# Reading a nanobody interface with a DUF6984 protein

The target is a DUF6984 domain-containing protein from Thalassospira alkalitolerans: MRQIKESEKRIIEALSKVANISIDIITGQKVWEINPEMGSIRSKSCRKEQPVKAISTCEYTDTDGTPVVVTLLLTEDGFFGELDFWKVTDEPIIGDHPSISSLKNFIKI

The starting binder is a 114-residue nanobody (VHH): QVQLVETGGGLVQPGGSLRLSCTASGFTLNFYYTTWYRQAPGKQRELVAVISIRLGYINYTDSVRGRFTISRDNTKNMVYLQMNSLKPEDTAVYYCNVYLNESWGQGTQVTVSS

Structure prediction before any mutation:
């Protein structure tokens, strides 16, 4: 368990804006790293088995040219639940988190 | 809940062909990336092919590139895997899945044996 990174917070904020919602992510928010190869995270308060609902998604391109899908998921109560990263070849993500300007193909779910 | 059904497996000789089909109930496959995986006995499940028609992306693992073709029928909410020039090392249970779905279907057995 660790503190949320500023890069993760910015991505969550971009994805919440697409869904026209506001999520309180405070400095020092704790997260679980649930997929080290992709970098997916869950809120400390969101248990592994607790249901989450996808609300928005976007994409960026990893350094090898492969798409990475990024999805924001909320708890049923509307709090931050999970930020999911999935490189579409199932290979580990190589690059660092993307800049906000490199995020594309935003979709509200 | 998404339910996935894989069909089209069987026993074939090396060099033969099979066409696998993936259907989903509960949502449209066109919206997400759809992926074929395979798992041979004693091995980890591995990606075989991935498609997103909406985003115009198709990719394959190197061992099947040029032999397998992933495609979708826009009218039937189905994804296919055409497998040509089959080799014994292609023997596995084949699964399809969609992004973020954690429930797997039963898969379809492909056996390539002389």
């Amino acid at each position: 368990m660790r503190q949320i990174k500023e890069s993760e917070k910015r991505i969550i904020e971009a994805l919440s804006k697409v869904a026209n919602i506001s999520i309180d992510i405070i400095t020092g928010q704790k997260v679980w790293e649930i997929n080290p190869e992709m970098g997916s995270i869950r809120s400390k308060s969101c248990r592994k088995e607790q249901p989450v609902k996808a609300i928005s998604t976007c994409e960026y391109t990893d350094t090898d040219g492969t798409p990475v899908v990024v999805t924001l998921l909320l708890t049923e109560d509307g709090f931050f639940g999970e930020l999911d990263f999935w490189k579409v070849t199932d290979e580990p993500i190589i690059g660092d988190h993307p800049s906000i300007s490199s995020l594309k193909n935003f979709i509200k779910i | 809940q998404v339910q996935l059904v894989e069909t089209g497996g069987g026993l074939v000789q090396p060099g033969g062909s099979l066409r696998l089909s993936c259907t989903a109930s509960g949502f449209t496959l066109n919206f997400y990336y759809t992926t074929w995986y395979r798992q041979a006995p004693g091995k980890q499940r591995e990606l075989v092919a991935v498609i997103s028609i909406r985003l115009g992306y198709i990719n394959y693992t190197d061992s099947v590139r040029g032999r397998f073709t992933i495609s979708r029928d826009n009218t039937k909410n189905m994804v296919y895997l055409q497998m040509n020039s089959l080799k014994p090392e292609d023997t596995a249970v084949y699964y399809c899945n969609v992004y973020l779905n954690e429930s797997w279907g039963q898969g379809t057995q492909v056996t390539v044996s002389s």

The site spans target strand residues E59, T66, P67, V69, T71, L73, D84 and W86, plus loop residues V88, T89 and D90. It mixes nonpolar surface with hydroxyl and acidic groups. The nanobody meets it with its three binding loops, CDR1 to CDR3, and part of its framework.

Numbering is sequential along each chain and follows no antibody scheme. All structures, and all verdicts on whether binding rises, falls or holds, come from computation rather than measurement.

## CDR1 and CDR2 near target I107

What happens when CDR1 takes two mutations, F to N at position 31 and T to P at position 34?

Result: The variant is a poorer predicted binder than the start and is set aside. Binder F31 lies against target I107, while T34 has no lasting contact, and the variant cannot be placed reliably on the target. Losing a nonpolar ring or constraining the backbone with proline could each be responsible.

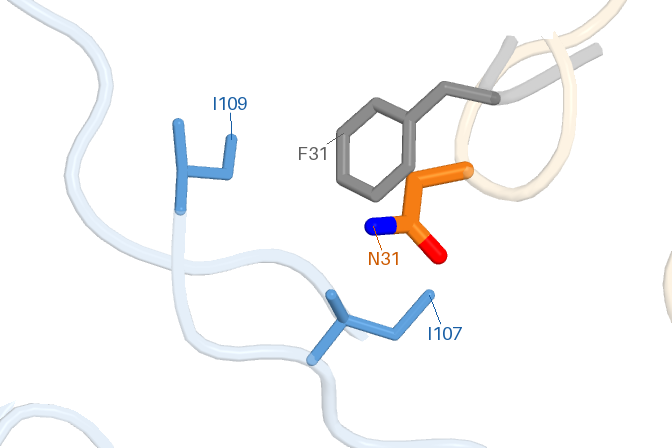
F to N at position 31 near target I107 and I109, with the old side chain gray, the new one orange and target residues blue. Here and below, any dashes link polar atoms that lie close in one sampled model; the text follows the consensus of the predictions, so the two can differ.

How does R to D at position 54, in CDR2, affect the design?

Result: It is predicted to improve binding, and this becomes the best design so far. Binder R54 rests on target I107, whereas the shorter, acidic D54 makes no regular contact. Binder Y33 gains contact with target P67 and loses its packing against E59, though their hydrogen bond remains. The benefit may be indirect, through a change in local charge or in how the binder sits.

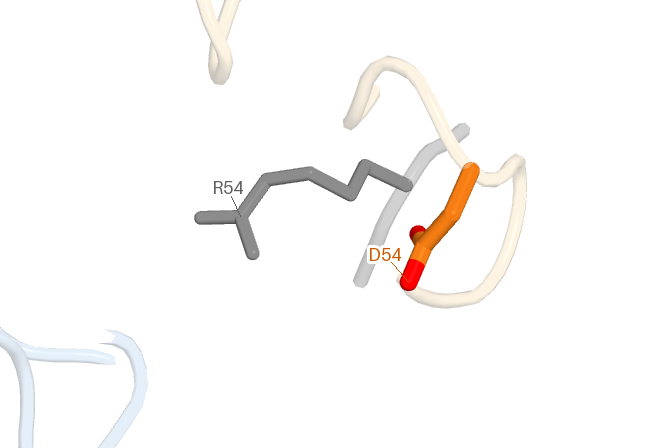
R to D at position 54, with the old binder laid onto the new pose and no target residue close enough to draw.

With D54 in place, what does I to R at position 53 do?

Result: The mutation is predicted to be neutral and is not kept. Binder I53 in CDR2 has no persistent target contact. R53 forms a salt bridge with target E59 and touches I107, and binder Y33 again packs against E59. The cost of ordering a flexible side chain and stripping water from the charges may cancel the gain.

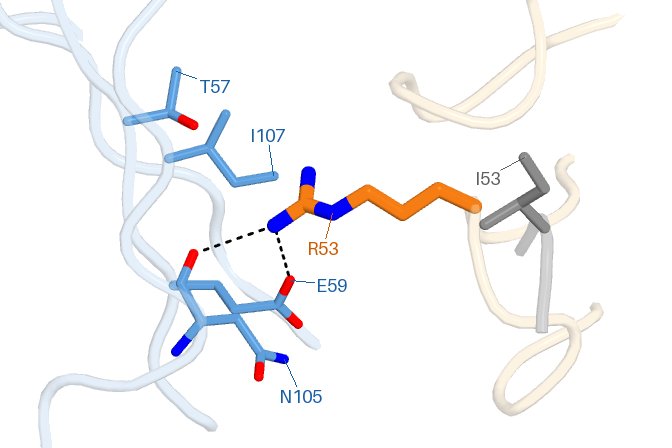
I to R at position 53, with target T57, E59, N105 and I107.

## CDR3 and CDR1 toward the target's C-terminus

What follows from L to F at position 100, in CDR3?

Result: Predicted binding is about the same, so L100 stays. The leucine contacts target T71, while the larger ring reaches A54 and I109 instead. Binder Y32 and Y33 gain packing against target I107 and E59, respectively, but binder Y99 loses its hydrogen bond to T71. This looks like an even exchange.

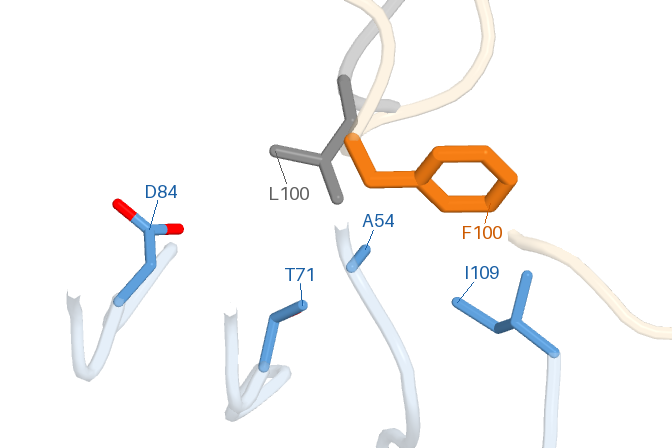
L to F at position 100, with target A54, T71, D84 and I109.

How does the design respond to Y to H at position 32, in CDR1?

Result: Predicted binding is essentially unchanged, and the mutation is dropped. Binder Y32 only grazes target E59 and N105, while the smaller H32 settles against I107. The tyrosine apparently contributes little that histidine cannot replace.

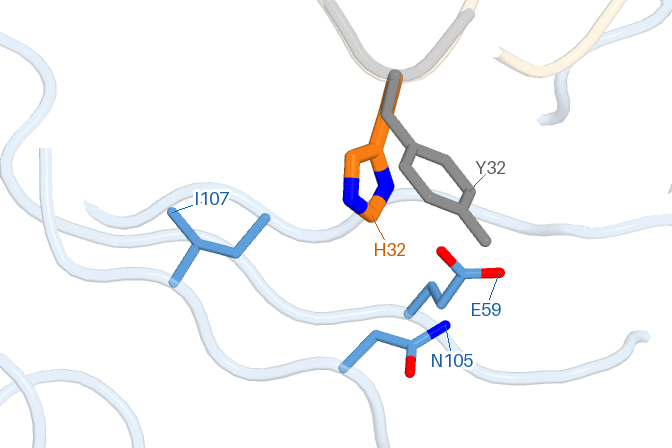
Y to H at position 32, with target E59, N105 and I107.

## The surface around target V88

What is the effect of Y to E at position 33, in CDR1?

Result: It is predicted to be strongly deleterious and is rejected. Binder Y33 hydrogen-bonds to target E59 and covers P67, V69, W86 and V88. With E33, no dependable binding arrangement emerges. Glutamate probably fails to cover this nonpolar patch, and it would bring a negative charge near the acidic E59.

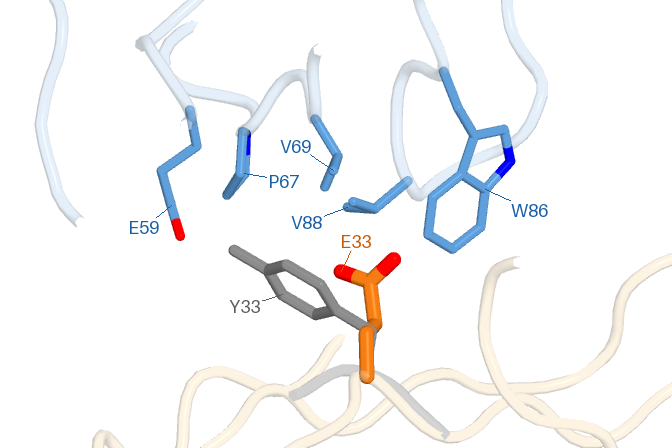
Y to E at position 33, laid onto the earlier design's pose, with target E59, P67, V69, W86 and V88.

What about Y to T at position 57, in CDR2?

Result: This variant is a much poorer predicted binder, so Y57 stays. The binder's tyrosine lies against target P67 and V88, and with threonine the complex becomes uncertain. Threonine keeps a hydroxyl but likely lacks the reach and flat face that suit packing against proline and valine.

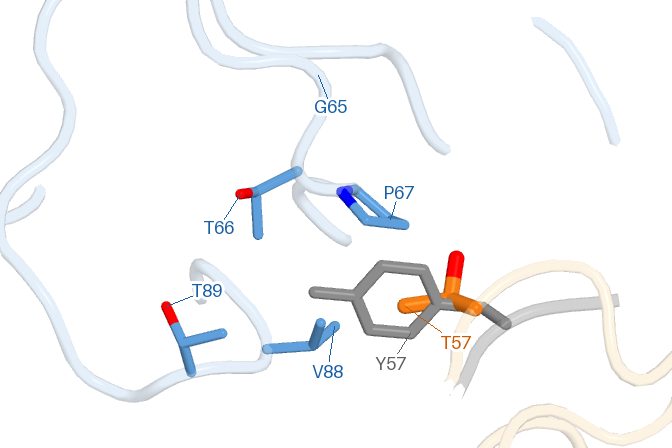
Y to T at position 57, laid onto the earlier design's pose, with target T66, P67, V88 and T89.

How does V to A at position 50, also in CDR2, fare?

Result: It is predicted to impair binding severely and is discarded. Binder V50 only brushes target V88, yet the alanine variant has no reliable placement. So light a contact hardly explains the loss. The valine may instead support neighboring binder side chains.

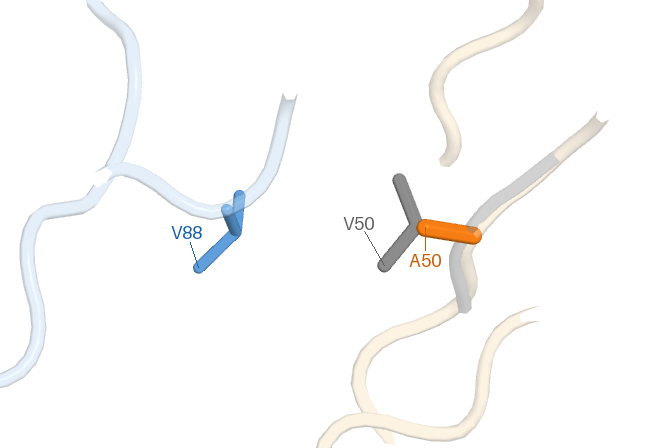
V to A at position 50, laid onto the earlier design's pose, with target V88.

What comes of Y to G at position 57?

Result: The mutation is predicted to be highly deleterious and is not kept. Glycine removes the side chain that meets target P67 and V88, and the binder's position again becomes uncertain. Added backbone flexibility may contribute, but the loss shared with threonine points to the missing ring.

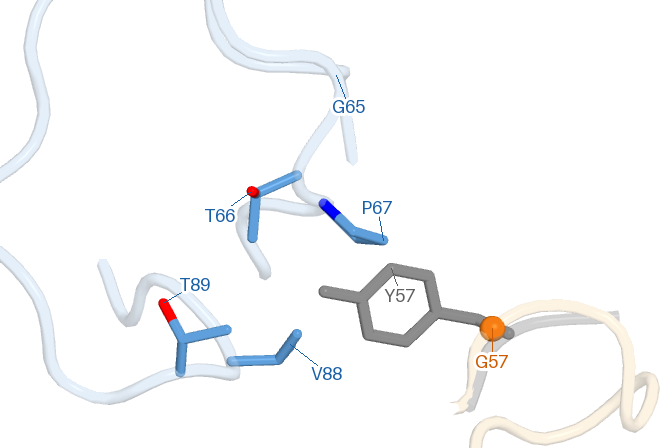
Y to G at position 57, laid onto the earlier design's pose, with target T66, P67, V88 and T89.

## The three loops and the target's strands

What happens with F to Y at position 31 together with Y to H at position 99?

Result: The pair is predicted to improve binding greatly, giving a new best design so far. In CDR1, F31 has by now no consistent contact, whereas Y31 rests on target I107. In CDR3, Y99 hydrogen-bonds to target T71 and D84 and touches V69 and W86. H99 keeps only the D84 bond and the W86 contact. Binder Y33 and V50 also gain packing against target E59 and V88, respectively.

Histidine offers a compact ring and a hydrogen-bond donor, which may suit an aspartate beside a tryptophan. Still, neither mutation can be credited alone.

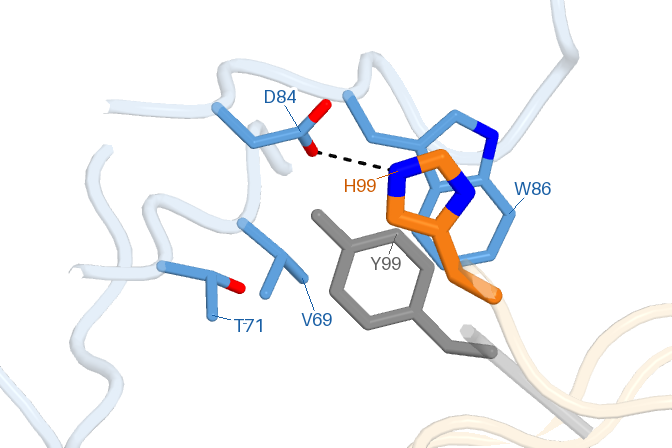
Y to H at position 99, with target V69, T71, D84 and W86.

With Y31 and H99 carried forward, what does Y to M at position 32 do?

Result: The variant is a better predicted binder and becomes the best design so far. Binder Y32 skims target I109, M32 merely skims E59, and binder V50 loses its packing against V88. These contacts do not explain the gain. Flexible methionine may simply be easier to accommodate in CDR1.

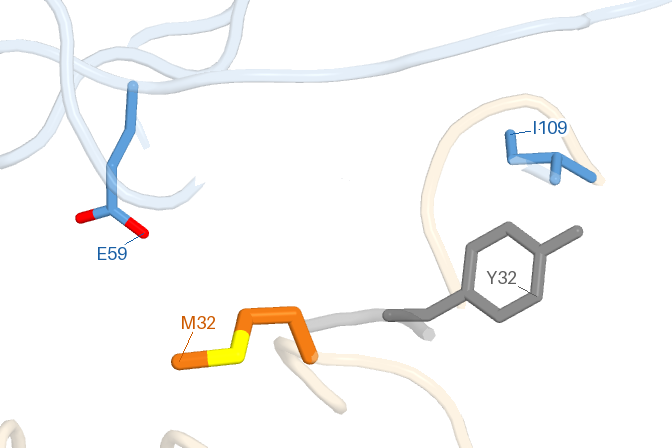
Y to M at position 32, with target E59 and I109.

How do T to I at position 28 and L to S at position 29 act together?

Result: They are predicted to impair binding greatly, and both are dropped. Neither CDR1 position holds a target contact before or after. Binder M32 gains contact with target N105, while binder L100 loses contact with L73. An indirect shift in loop shape or binding angle is plausible.

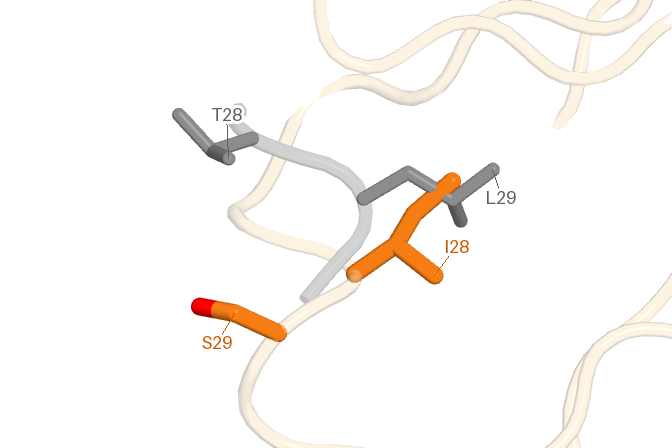
T to I at position 28 and L to S at position 29, with the old binder laid onto the new pose and no target residue close enough to draw.

And L to S at position 29 by itself?

Result: Alone, it is predicted to be neutral and is not adopted. Serine, like leucine, makes no lasting target contact, though binder N30 now touches target I109. The preceding loss therefore seems to require I28, either alone or combined with S29.

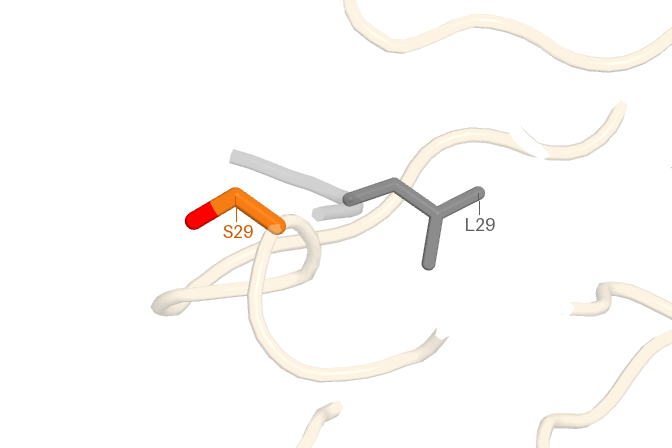
L to S at position 29, with the old binder laid onto the new pose and no target residue close enough to draw.

What follows from D to N at position 54 combined with H to Y at position 99?

Result: This is a far poorer predicted binder, so D54 and H99 remain. Binder position 54 loses its charge and still has no regular target contact. Y99 restores the contact with target V69 and the hydrogen bond to T71, keeping those with W86 and D84, but binder L100 loses L73.

More contacts at one position evidently need not make a better design. The bulkier tyrosine may displace its neighbor, although the change at position 54 could also account for the loss.

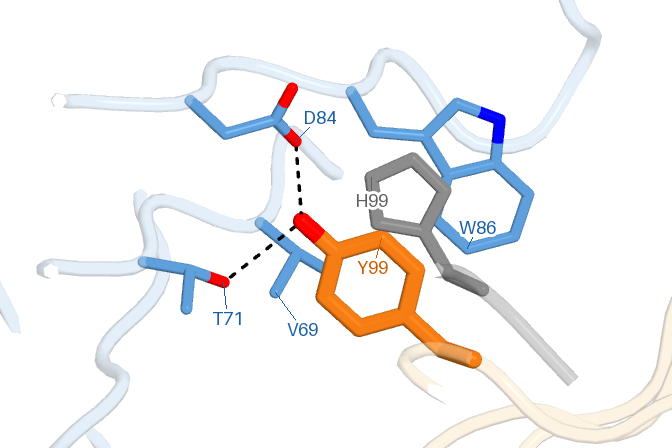
H to Y at position 99, with target V69, T71, D84 and W86.

What do M to P at position 32 and T to M at position 34 do as a pair?

Result: Predicted binding holds about level, and neither is carried forward. Where binder M32 grazes target E59, P32 sits against V69 and I107. Position 34 remains without a lasting contact, while binder Y31 gains target T57, V69 and W86. CDR1 seems able to rearrange and touch more surface without a net benefit.

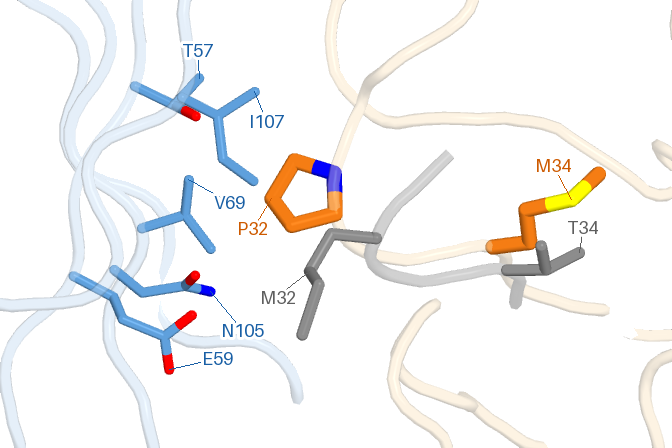
M to P at position 32 and T to M at position 34, with target T57, E59, V69, N105 and I107.

## The face from target P67 to L73

How does Y to I at position 33 affect the design?

Result: It is predicted to be strongly deleterious, and Y33 is retained. The binder's tyrosine bonds to target E59 and spans P67, V69, W86 and V88, while the isoleucine variant yields no trustworthy complex. Nonpolar character alone seems insufficient. Like glutamate, isoleucine lacks both the ring and the hydroxyl.

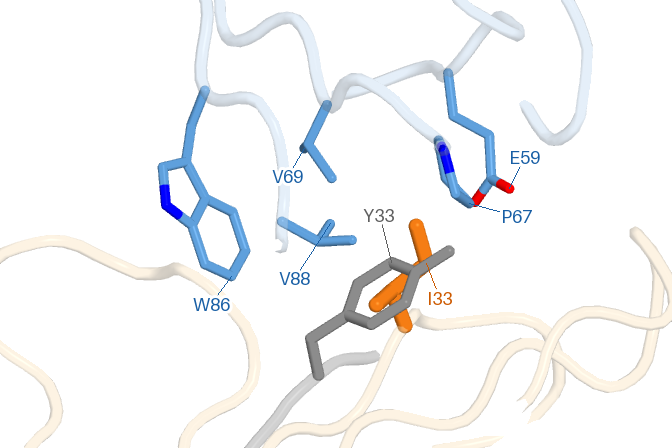
Y to I at position 33, laid onto the earlier design's pose, with target E59, P67, V69, W86 and V88.

What about Y to F at position 33 together with Y to L at position 57?

Result: Together they are predicted to impair binding severely and are rejected. The variant cannot be positioned with confidence. F33 keeps a ring but lacks the hydroxyl for bonding to target E59, while L57 removes the ring that meets P67 and V88. Since other replacements at position 57 are also costly, this does not establish that the Y33 hydroxyl is essential.

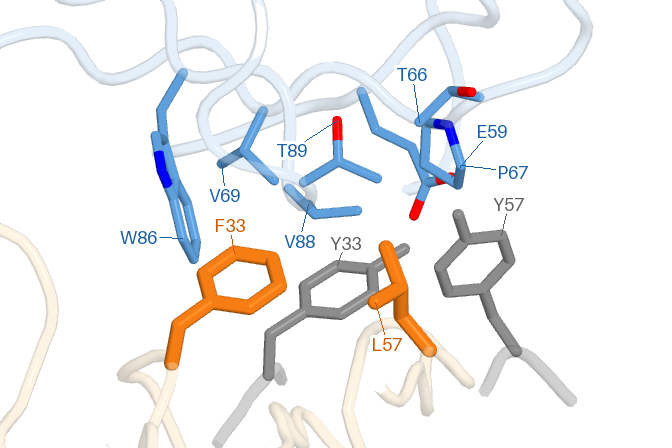
Y to F at position 33 and Y to L at position 57, with target E59, P67, V69, W86 and V88.

What is the effect of L to Y at position 100?

Result: The variant is a much poorer predicted binder and is set aside. Binder L100 now nestles against target T71, L73 and D84. Y100 keeps T71 and reaches T57 but gives up the other two. New contacts from binder T35 to target W86, and a hydrogen bond from binder Y37 to target D90, do not compensate.

Phenylalanine is tolerated in an earlier design, so ring size alone is an incomplete explanation. The hydroxyl may be unwelcome, or leucine may have a closer fit to lose in this design.

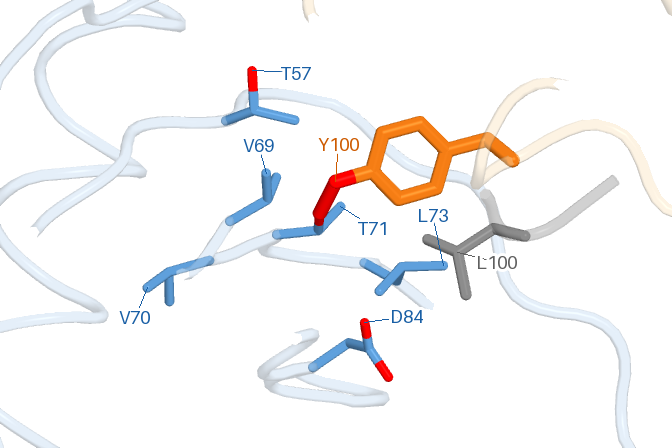
L to Y at position 100, with target T57, V69, T71, L73 and D84.

## The whole interface

The best design overall carries F to Y at position 31, Y to M at position 32, R to D at position 54 and Y to H at position 99. It is a far better predicted binder than the start, with a confidently modelled interface.

Its sequence is: QVQLVETGGGLVQPGGSLRLSCTASGFTLNYMYTTWYRQAPGKQRELVAVISIDLGYINYTDSVRGRFTISRDNTKNMVYLQMNSLKPEDTAVYYCNVHLNESWGQGTQVTVSS

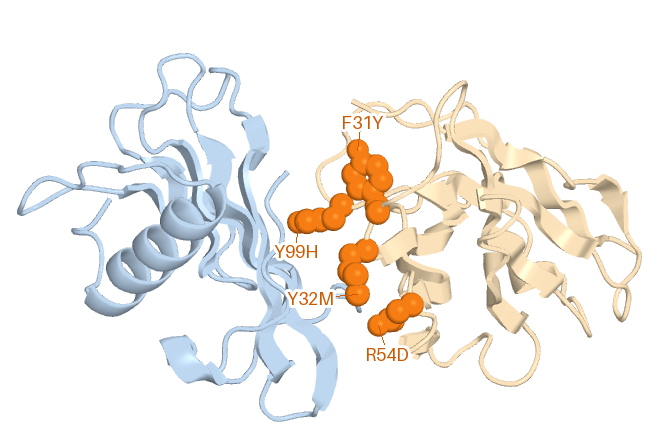
The whole final complex, with the target pale blue, the binder pale orange and side chains that differ from the start as orange spheres.

What does this target want from a binder?

The predictions favor tyrosine at binder position 33, covering target P67, V69, W86 and V88 while bonding to E59, and another at position 57 against P67 and V88. In CDR3 they favor a compact donor ring, H99, at target D84 and W86, beside the aliphatic L100 against T71, L73 and D84. The support for H99 comes only from paired mutations. Binder L47 meets target T89 and D90, and binder N59 meets T89, though neither is varied here.

Around this core, the predictions favor V50, M32 and D54 despite their scant direct contact, and Y31 in company with H99. They argue against removing the ring at position 33 or 57, shrinking V50, placing tyrosine at position 100, or pairing I28 with S29. Extra contacts at the rim, even a salt bridge to target E59, do not by themselves improve predicted binding.